# Shaping a nanobody against a DUF86 protein

The target is a DUF86 domain-containing protein from Hyphomicrobiales. Its modelled binding site is mostly helical and mixes hydrophobic side chains with polar and acidic ones.

Target sequence: MLDIRGEIAGIRDLTKDVAFETFAGSWAMTRAVQHALLIIAEAAKHVPPDLKALEPSVPWRQIYGLGNMLRHEYRRIDPVVVWSVVTDHLASLDAAAAAIHDRVPDE

Starting nanobody (VHH, 116 residues): EVQLVESGGGLVQPGRSLTLSCAASGFTVSEYTMGWYRQAPGKQRELVAAILRSRTIYADSVKGRFTISRDNAKNSIYLQMNSLRPEDTALYYCAAPGPWNAYFYWGQGTQVTVSS

Predicted complex (target, then binder):
Amino acid sequence: MLDIRGEIAGIRDLTKDVAFETFAGSWAMTRAVQHALLIIAEAAKHVPPDLKALEPSVPWRQIYGLGNMLRHEYRRIDPVVVWSVVTDHLASLDAAAAAIHDRVPDE
Amino acid sequence: EVQLVESGGGLVQPGRSLTLSCAASGFTVSEYTMGWYRQAPGKQRELVAAILRSRTIYADSVKGRFTISRDNAKNSIYLQMNSLRPEDTALYYCAAPGPWNAYFYWGQGTQVTVSS
């Protein structure tokens, strides 16, 4: 869970006050955000099923699908889709990751 | 089953206007990022406009001329195209990427031709 939340925080810091056009035109920003999303997807894949069941509103399978596309078809990823995840979907995943983390002992 | 159906294309003179429509079924347009893409002959498909939950995105070449909108009651999105130019000639597609881009849904496309 800390990996998921850490990557989300990094994406938020990088994209704060950034216009879509600046993001989409930046080779560096698009690669950094896509890599962070790959790490998020990989970490989500390794969350135990009983913990995933605590947050059934998270679209776990779709998150795995994005990770698969980032690994195998990264040149076909539309910047609008990446940006929509950043602007519309990271907050709910972060909240879910926090809720799962609170239910797990600190070690 | 997800379906996207575009309509409203046609042949128009430069400087005129068209409104494209995209009716969606199988999902709720208000919950998803949706967009209009176009492909001119011999070119790659490019984004024209997108509508996210809280904002809209436009390609630089259409800013100030095109407007994307959403009608939740009709489960549809629209593209209002004003001040059309010959370089706007293309096949226009409605698209609905999933929330985490697990898959794309595409319409069949509607042709827009801007010619004297």
């Amino acid at each position: 869970m800390l990996d998921i939340r850490g990557e989300i925080a990094g994406i938020r810091d990088l994209t704060k006050d950034v216009a879509f056009e600046t993001f989409a035109g930046s080779w560096a920003m698009t690669r950094a955000v896509q890599h962070a999303l790959l790490i998020i997807a990989e970490a989500a894949k390794h969350v135990p099923p009983d913990l995933k069941a605590l947050e059934p509103s998270v679209p776990w399978r779709q998150i795995y699908g994005l990770g698969n596309m980032l690994r195998h078809e990264y040149r076909r990823i539309d910047p609008v889709v990446v940006w929509s995840v950043v602007t519309d979907h990271l907050a709910s995943l972060d909240a879910a990751a926090a809720a799962i983390h609170d239910r797990v002992p600190d070690e | 089953e997800v379906q996207l159906v575009e309509s409203g294309g046609g042949l128009v003179q430069p400087g005129r206007s068209l409104t494209l429509s995209c009716a969606a079924s199988g999902f709720t347009v208000s919950e998803y990022t949706m967009g209009w893409y176009r492909q001119a002959p011999g070119k790659q498909r490019e984004l024209v406009a997108a509508i996210l939950r809280s904002r809209t995105i436009y390609a630089d070449s259409v800013k100030g001329r095109f407007t994307i909108s959403r009608d939740n009651a009709k489960n549809s999105i629209y593209l209002q195209m004003n001040s059309l130019r010959p370089e706007d000639t293309a096949l226009y597609y409605c698209a609905a990427p999933g929330p985490w881009n697990a898959y794309f849904y595409w319409g069949q496309g509607t042709q827009v031709t801007v010619s004297s």

Numbering runs sequentially along each chain, without an antibody scheme. All structures and binding effects here come from prediction rather than measurement. In each round, a script makes one or two replacements in the running best, initially the starting nanobody.

## Round 1: isoleucine 57 to methionine

Ile57 sits in the binder's CDR2. The starting design has no reliable placement on the target, so its partners are unknown. The binder bearing methionine is predicted to engage the target less tightly than the running best does.

The variant's placement is also uncertain, so contacts cannot explain the drop. The starting design stays.

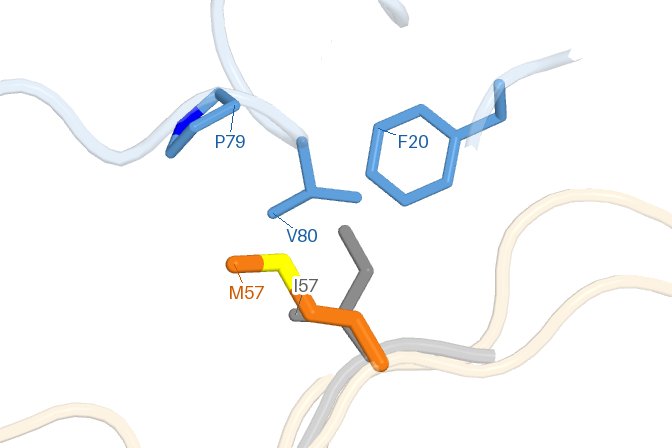
Isoleucine 57 to methionine, with the old binder laid onto the new pose: old side chain gray, new one orange, and target Phe20, Pro79 and Val80 blue. These views use one predicted model apiece and draw its polar contacts as dashes; the text goes by what most predictions agree on, which may be fewer bonds.

## Round 2: arginine 53 to glutamine, tryptophan 100 to aspartate

These replacements remove a positive charge from CDR2 and trade a large CDR3 aromatic for a small acid. Neither old residue has assignable contacts. If the binder undergoes both, its complex is expected to form less readily.

Again there is no trustworthy pose to interpret, and neither replacement is kept.

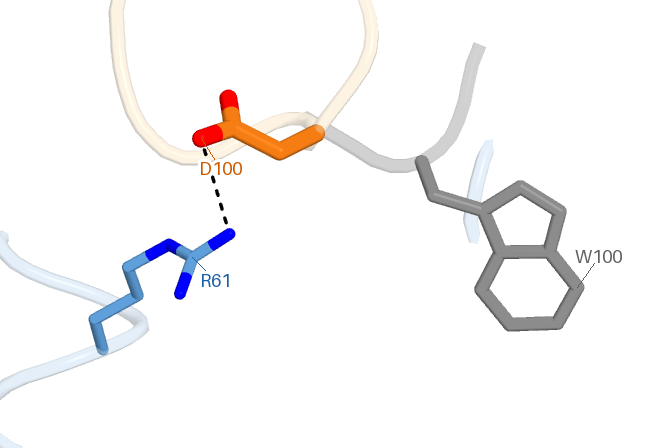
Tryptophan 100 to aspartate beside target Arg61, with the old binder laid onto the new pose.

## Round 3: asparagine 101 to threonine, tyrosine 103 to glutamine

Both positions lie in CDR3, their contacts still undefined. The pair is predicted to make a far tighter binder and becomes the running best.

The nanobody now has a defined pose, yet its Thr101 only grazes target Leu66 and Val81, and its Gln103 has no lasting partner. The benefit may be indirect, perhaps a loop shape that presents the binder's neighboring Trp100 and Ala102 well. Neither replacement can be credited alone.

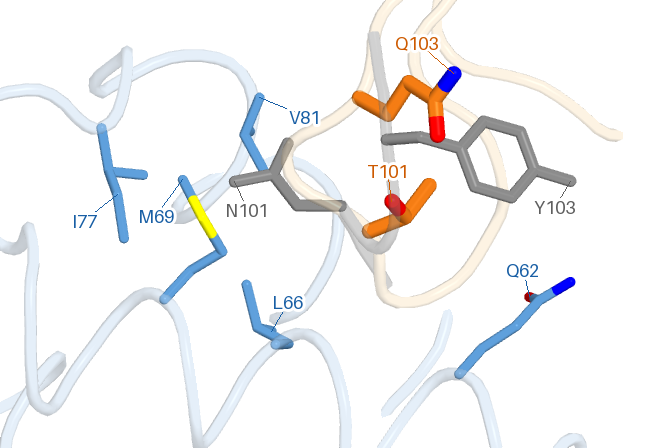
Asparagine 101 to threonine and tyrosine 103 to glutamine, with target Gln62, Leu66, Met69, Ile77 and Val81.

## Round 4: threonine 56 to proline

The binder's Thr56, in CDR2, makes no consistent target contact. Proline versus the running best is roughly a tie in predicted binding.

Proline also stays off the target, though binder Trp100 loses its contact with target Leu37. Lying outside the interface probably leaves this position little to gain or lose. Threonine is retained.

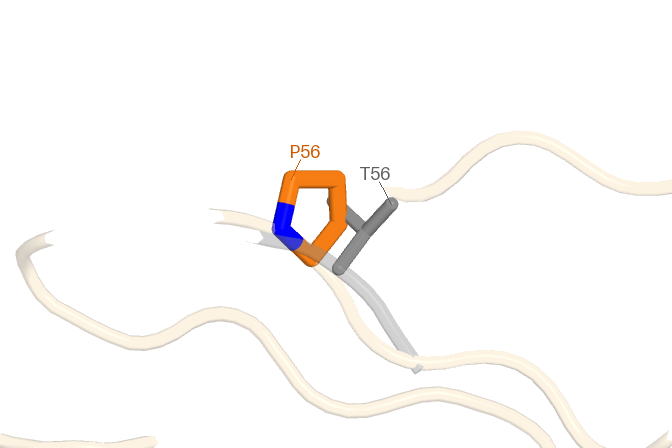
Threonine 56 to proline, with no target residue near enough to draw.

## Round 5: isoleucine 57 to lysine

In the running best, binder Ile57 rests against target Phe20. With lysine, the modelled binder grips the target far worse.

The variant has no dependable pose. A plausible reason is that a flexible, charged side chain substitutes poorly for a compact hydrophobe against an aromatic ring. Isoleucine stays.

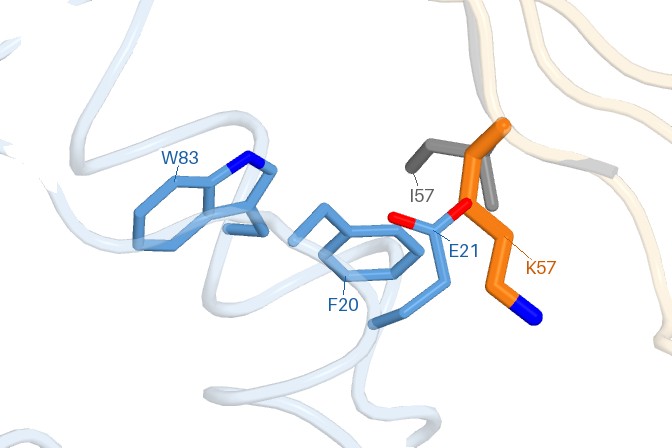
Isoleucine 57 to lysine, with target Phe20, Glu21 and Trp83.

## Round 6: arginine 53 to asparagine, proline 99 to glutamine

Binder Arg53 lies against target Asp88 and hydrogen-bonds to its backbone, while Pro99 in CDR3 packs against target His89. Carrying both replacements, the binder forms a weaker predicted interaction, so they are dropped.

The new glutamine keeps the His89 contact and adds target Pro59, but the asparagine only brushes target Thr87, which binder Leu52 no longer packs against. Asparagine may be too short to reproduce arginine's hydrogen bond, though losing proline's rigidity could also matter.

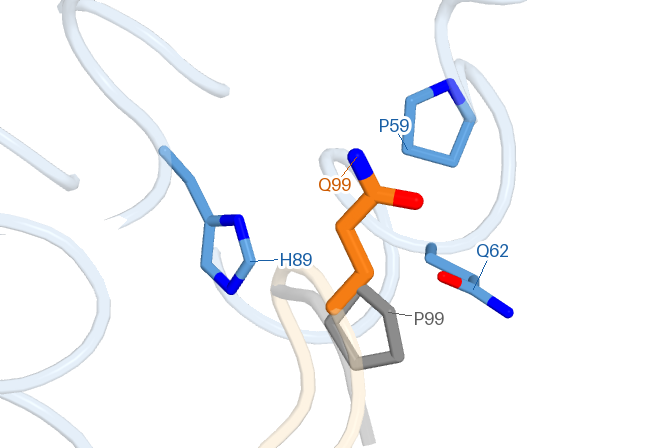
Proline 99 to glutamine, with target Pro59, Gln62 and His89.

## Round 7: proline 99 to threonine, tryptophan 100 to asparagine

Binder Pro99 meets target His89, and binder Trp100 nestles among target Leu37, Pro59, Gln62, Ile63, Val85, His89, Leu90 and Leu93. The binder bearing this pair is predicted to engage far less tightly, leaving the running best unchanged.

No clear binding mode survives. Small, polar asparagine probably cannot fill the largely hydrophobic pocket that the indole ring occupies, although its effect is not separated from threonine's.

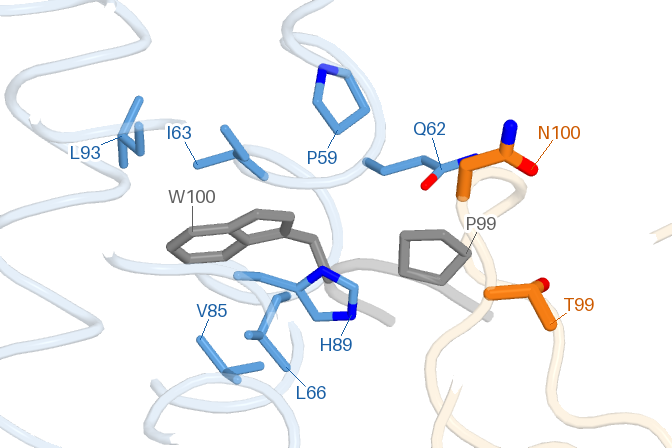
Proline 99 to threonine and tryptophan 100 to asparagine, laid onto the earlier pose, with target Pro59, Gln62, Ile63, Leu66, Val85, His89 and Leu93.

## Round 8: threonine 101 to arginine, alanine 102 to aspartate

In CDR3, Thr101 skims target Leu66 and Val81, and Ala102 sits against target Met69. With both replaced, the complex is expected to form far less readily.

The pose becomes uncertain. Charged groups are costly to strip of water, so aspartate against the target's methionine is a reasonable suspect, though arginine may contribute. Neither is kept.

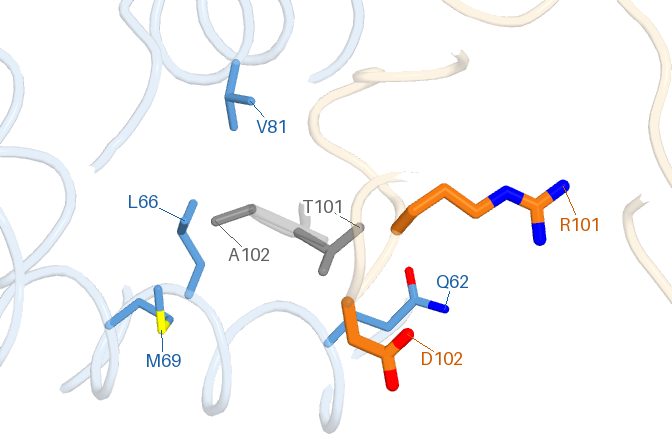
Threonine 101 to arginine and alanine 102 to aspartate, laid onto the earlier pose, with target Gln62, Leu66, Met69 and Val81.

## Round 9: proline 97 to leucine

Pro97, early in CDR3, makes only glancing contact with target Val81 and Ser84. Leucine is predicted to make a far tighter binder and is carried forward.

Both the leucine and binder Ala102 now pack against target Val81. Binder Thr33 moves its hydrogen bond from target Asp88 to Ser84, giving up its packing on that serine. Binder Trp100 loses target Leu37, and binder Asp60 comes near the like-charged target Glu21. Better coverage of the valine may outweigh these costs, or removing proline may simply let the loop settle better.

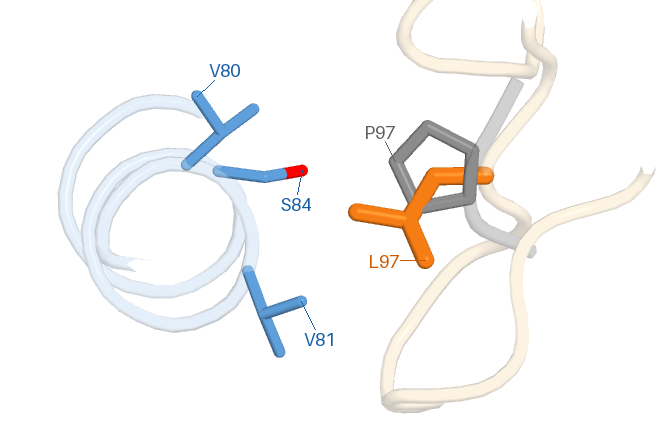
Proline 97 to leucine, with target Val80, Val81 and Ser84.

## Round 10: leucine 52 to glutamine, phenylalanine 104 to asparagine

Leu52 in CDR2 contacts target Trp83, Thr87 and Asp88, while Phe104 in CDR3 covers target Asp78 and Val81. In predicted binding, the advantage goes to the running best by a wide margin.

The variant cannot be placed reliably. Turning both hydrophobes into polar amides likely removes useful packing, though the share of each is unknown.

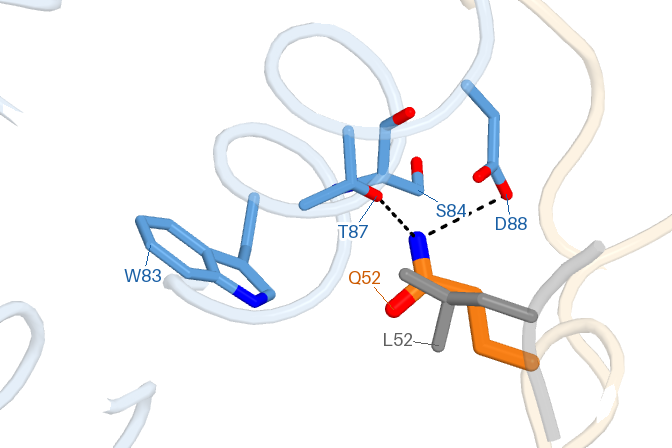
Leucine 52 to glutamine, with target Trp83, Ser84, Thr87 and Asp88.

## Round 11: leucine 52 to phenylalanine

Binder Leu52, against target Trp83, Thr87 and Asp88, now changes alone. With phenylalanine, the modelled binder grips about the same, so leucine stays.

The ring lies on target Val80, Trp83 and Ser84. Binder Thr33 trades its hydrogen bond to that serine for packing, binder Trp100 exchanges target Leu66 for Leu37, and binder Phe104 gains target Val80. The shifts appear to cancel, suggesting room for a larger hydrophobe but no reward.

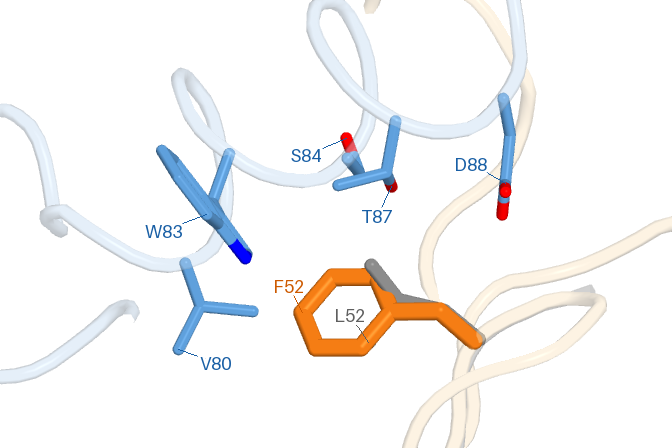
Leucine 52 to phenylalanine, with target Val80, Trp83, Ser84, Thr87 and Asp88.

## Round 12: threonine 33 to leucine, tyrosine 58 to aspartate

Thr33 in CDR1 hydrogen-bonds to target Ser84, and Tyr58 in CDR2 just reaches target Glu21. Carrying both replacements, the binder forms a much weaker predicted interaction, and they are discarded.

The new leucine packs against target Val80 and Ser84 but has no hydroxyl to offer, while the aspartate grazes the similarly charged target Glu21. Binder Leu47 loses target Val80, binder Leu52 slips from target Thr87 to Ser84, and binder Arg53 trades its main-chain hydrogen bond to target Asp88 for a salt bridge. Lost hydrogen bonds and charge repulsion could both contribute.

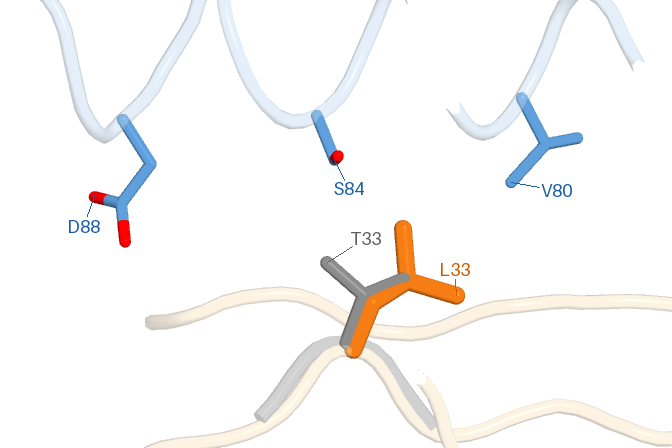
Threonine 33 to leucine, with target Val80, Ser84 and Asp88.

## Round 13: proline 99 to glutamate, phenylalanine 104 to isoleucine

Binder Pro99 rests on target His89, and binder Phe104 on target Asp78 and Val81. The binder bearing this pair is predicted to engage far less tightly, so the running best stands.

Glutamate packs against and hydrogen-bonds to the histidine, but brings negative charge close to target Asp88. Isoleucine retains only target Asp78. Binder Thr33 and Arg53 each lose a hydrogen bond, while binder Ser54 gains one to target Asp88. Repulsion and reduced packing plausibly outweigh the new bonds.

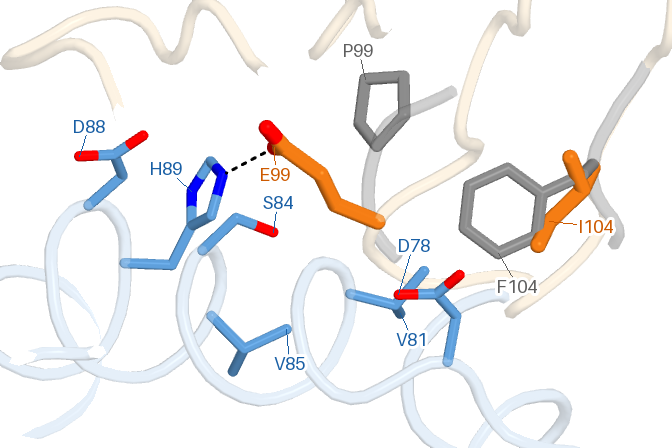
Proline 99 to glutamate and phenylalanine 104 to isoleucine, with the old binder laid onto the new pose near target Asp78, Val81, Asp88 and His89.

## Round 14: arginine 53 to proline, threonine 101 to arginine

Binder Arg53 holds target Asp88 through packing and hydrogen bonds involving both backbones, while binder Thr101 lightly touches target Leu66 and Val81. After both replacements, the complex is expected to form about as readily, and neither is adopted.

Proline still packs against the aspartate, and binder Ser54 supplies a hydrogen bond to it. The new arginine reaches target Gln62. These gains may offset the lost bonds. Tolerance of arginine here also points toward aspartate as the problem in round 8, although the backgrounds differ.

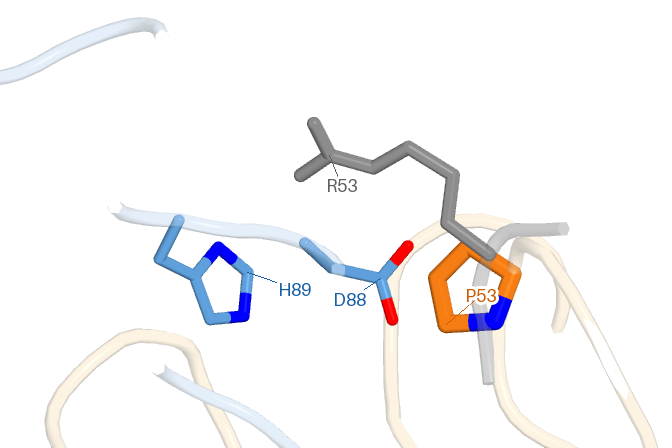
Arginine 53 to proline, with target Asp88 and His89.

## Round 15: leucine 52 to valine, alanine 102 to valine

Binder Leu52 spans target Trp83, Thr87 and Asp88, and binder Ala102 meets target Met69 and Val81. The two valines are predicted to make a far looser binder and are not kept.

Binder Val52 reaches target Trp83 and Ser84, while binder Val102 meets target Leu66 and Met69. A new salt bridge from binder Arg53 to target Asp88 does not compensate. Valine may be too short at the first position, too bulky at the second, or both.

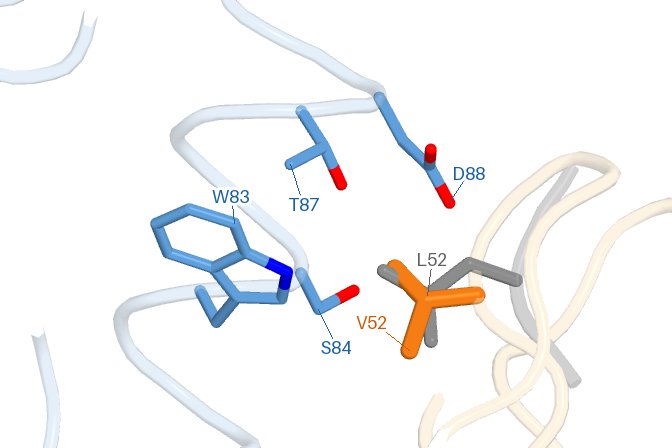
Leucine 52 to valine, with target Trp83, Ser84, Thr87 and Asp88.

## Round 16: leucine 97 to asparagine, glycine 98 to proline

In CDR3, Leu97 packs against target Val81, and Gly98 has no persistent target contact. In predicted binding, the advantage goes to the variant, which becomes the running best.

The asparagine only brushes target Val81 and Ser84, and the proline has no steady partner. Binder Phe104 gains target Val80, while binder Ala102 loses target Val81. These contacts hardly explain the gain, but proline might stiffen the loop in a useful shape. The result also suggests that leucine's packing was not the whole story in round 9.

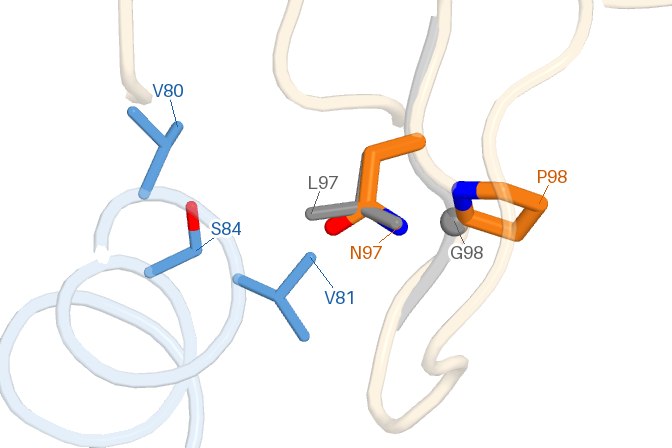
Leucine 97 to asparagine and glycine 98 to proline, with target Val80, Val81 and Ser84.

## Round 17: threonine 33 to serine, phenylalanine 104 to aspartate

Binder Thr33 hydrogen-bonds to target Ser84, and binder Phe104 now covers target Asp78, Val80 and Val81. With both replaced, the modelled binder grips far worse, so neither is kept.

Serine only skims target Ser84 and Asp88, and the new aspartate makes no lasting contact. Binder Leu52 also loses target Trp83 and Thr87, and binder Trp100 loses target Leu66. An acid probably suits the valines and aspartate of this patch poorly, though serine may share responsibility.

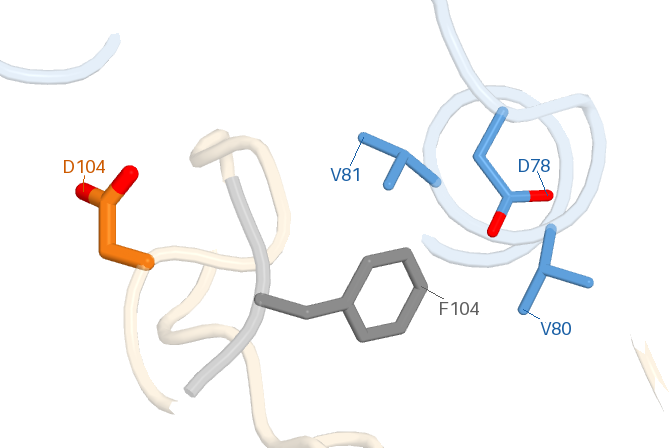
Phenylalanine 104 to aspartate, with target Asp78, Val80 and Val81.

## The resulting design and what the target wants

The overall best comes from round 16 and is predicted to bind far better than the start, with a confidently modelled interface. Its net replacements all lie in CDR3: proline 97 to asparagine, glycine 98 to proline, asparagine 101 to threonine and tyrosine 103 to glutamine.

Final sequence: EVQLVESGGGLVQPGRSLTLSCAASGFTVSEYTMGWYRQAPGKQRELVAAILRSRTIYADSVKGRFTISRDNAKNSIYLQMNSLRPEDTALYYCAANPPWTAQFYWGQGTQVTVSS

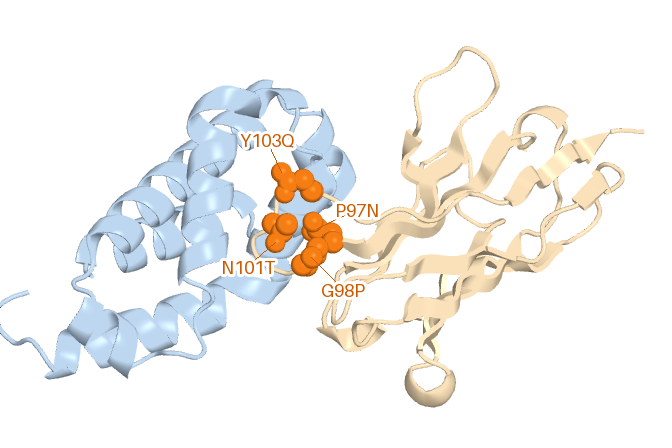
The final complex, with the target pale blue, the binder pale orange and side chains that differ from the start as orange spheres.

The predictions favor a CDR3 that presents hydrophobic side chains. Binder Trp100 fills the pocket formed by target Pro59, Gln62, Ile63, Leu66, Val85, His89, Leu90 and Leu93. Around it, the binder places Pro99 on target His89, small Ala102 on target Met69, and aromatic Phe104 across target Asp78, Val80 and Val81. The retained replacements make little contact themselves, so they probably help by positioning these residues.

Elsewhere on the binder, the models favor leucine or phenylalanine at 52 against target Trp83, isoleucine at 57 against target Phe20, threonine at 33 beside target Ser84, and hydrogen bonding from 53 or 54 to target Asp88. The framework adds untested contacts: Tyr37 hydrogen-bonds to target Asp78, Leu47 packs against target Phe20 and Val80, and Lys63 forms a salt bridge with target Glu21.

The predictions disfavor making the binder's hydrophobic contact residues polar or charged, and adding acids near target Glu21, Asp78 or Asp88. Most of that evidence comes from paired replacements, so the overall pattern is firmer than the verdict on any one residue.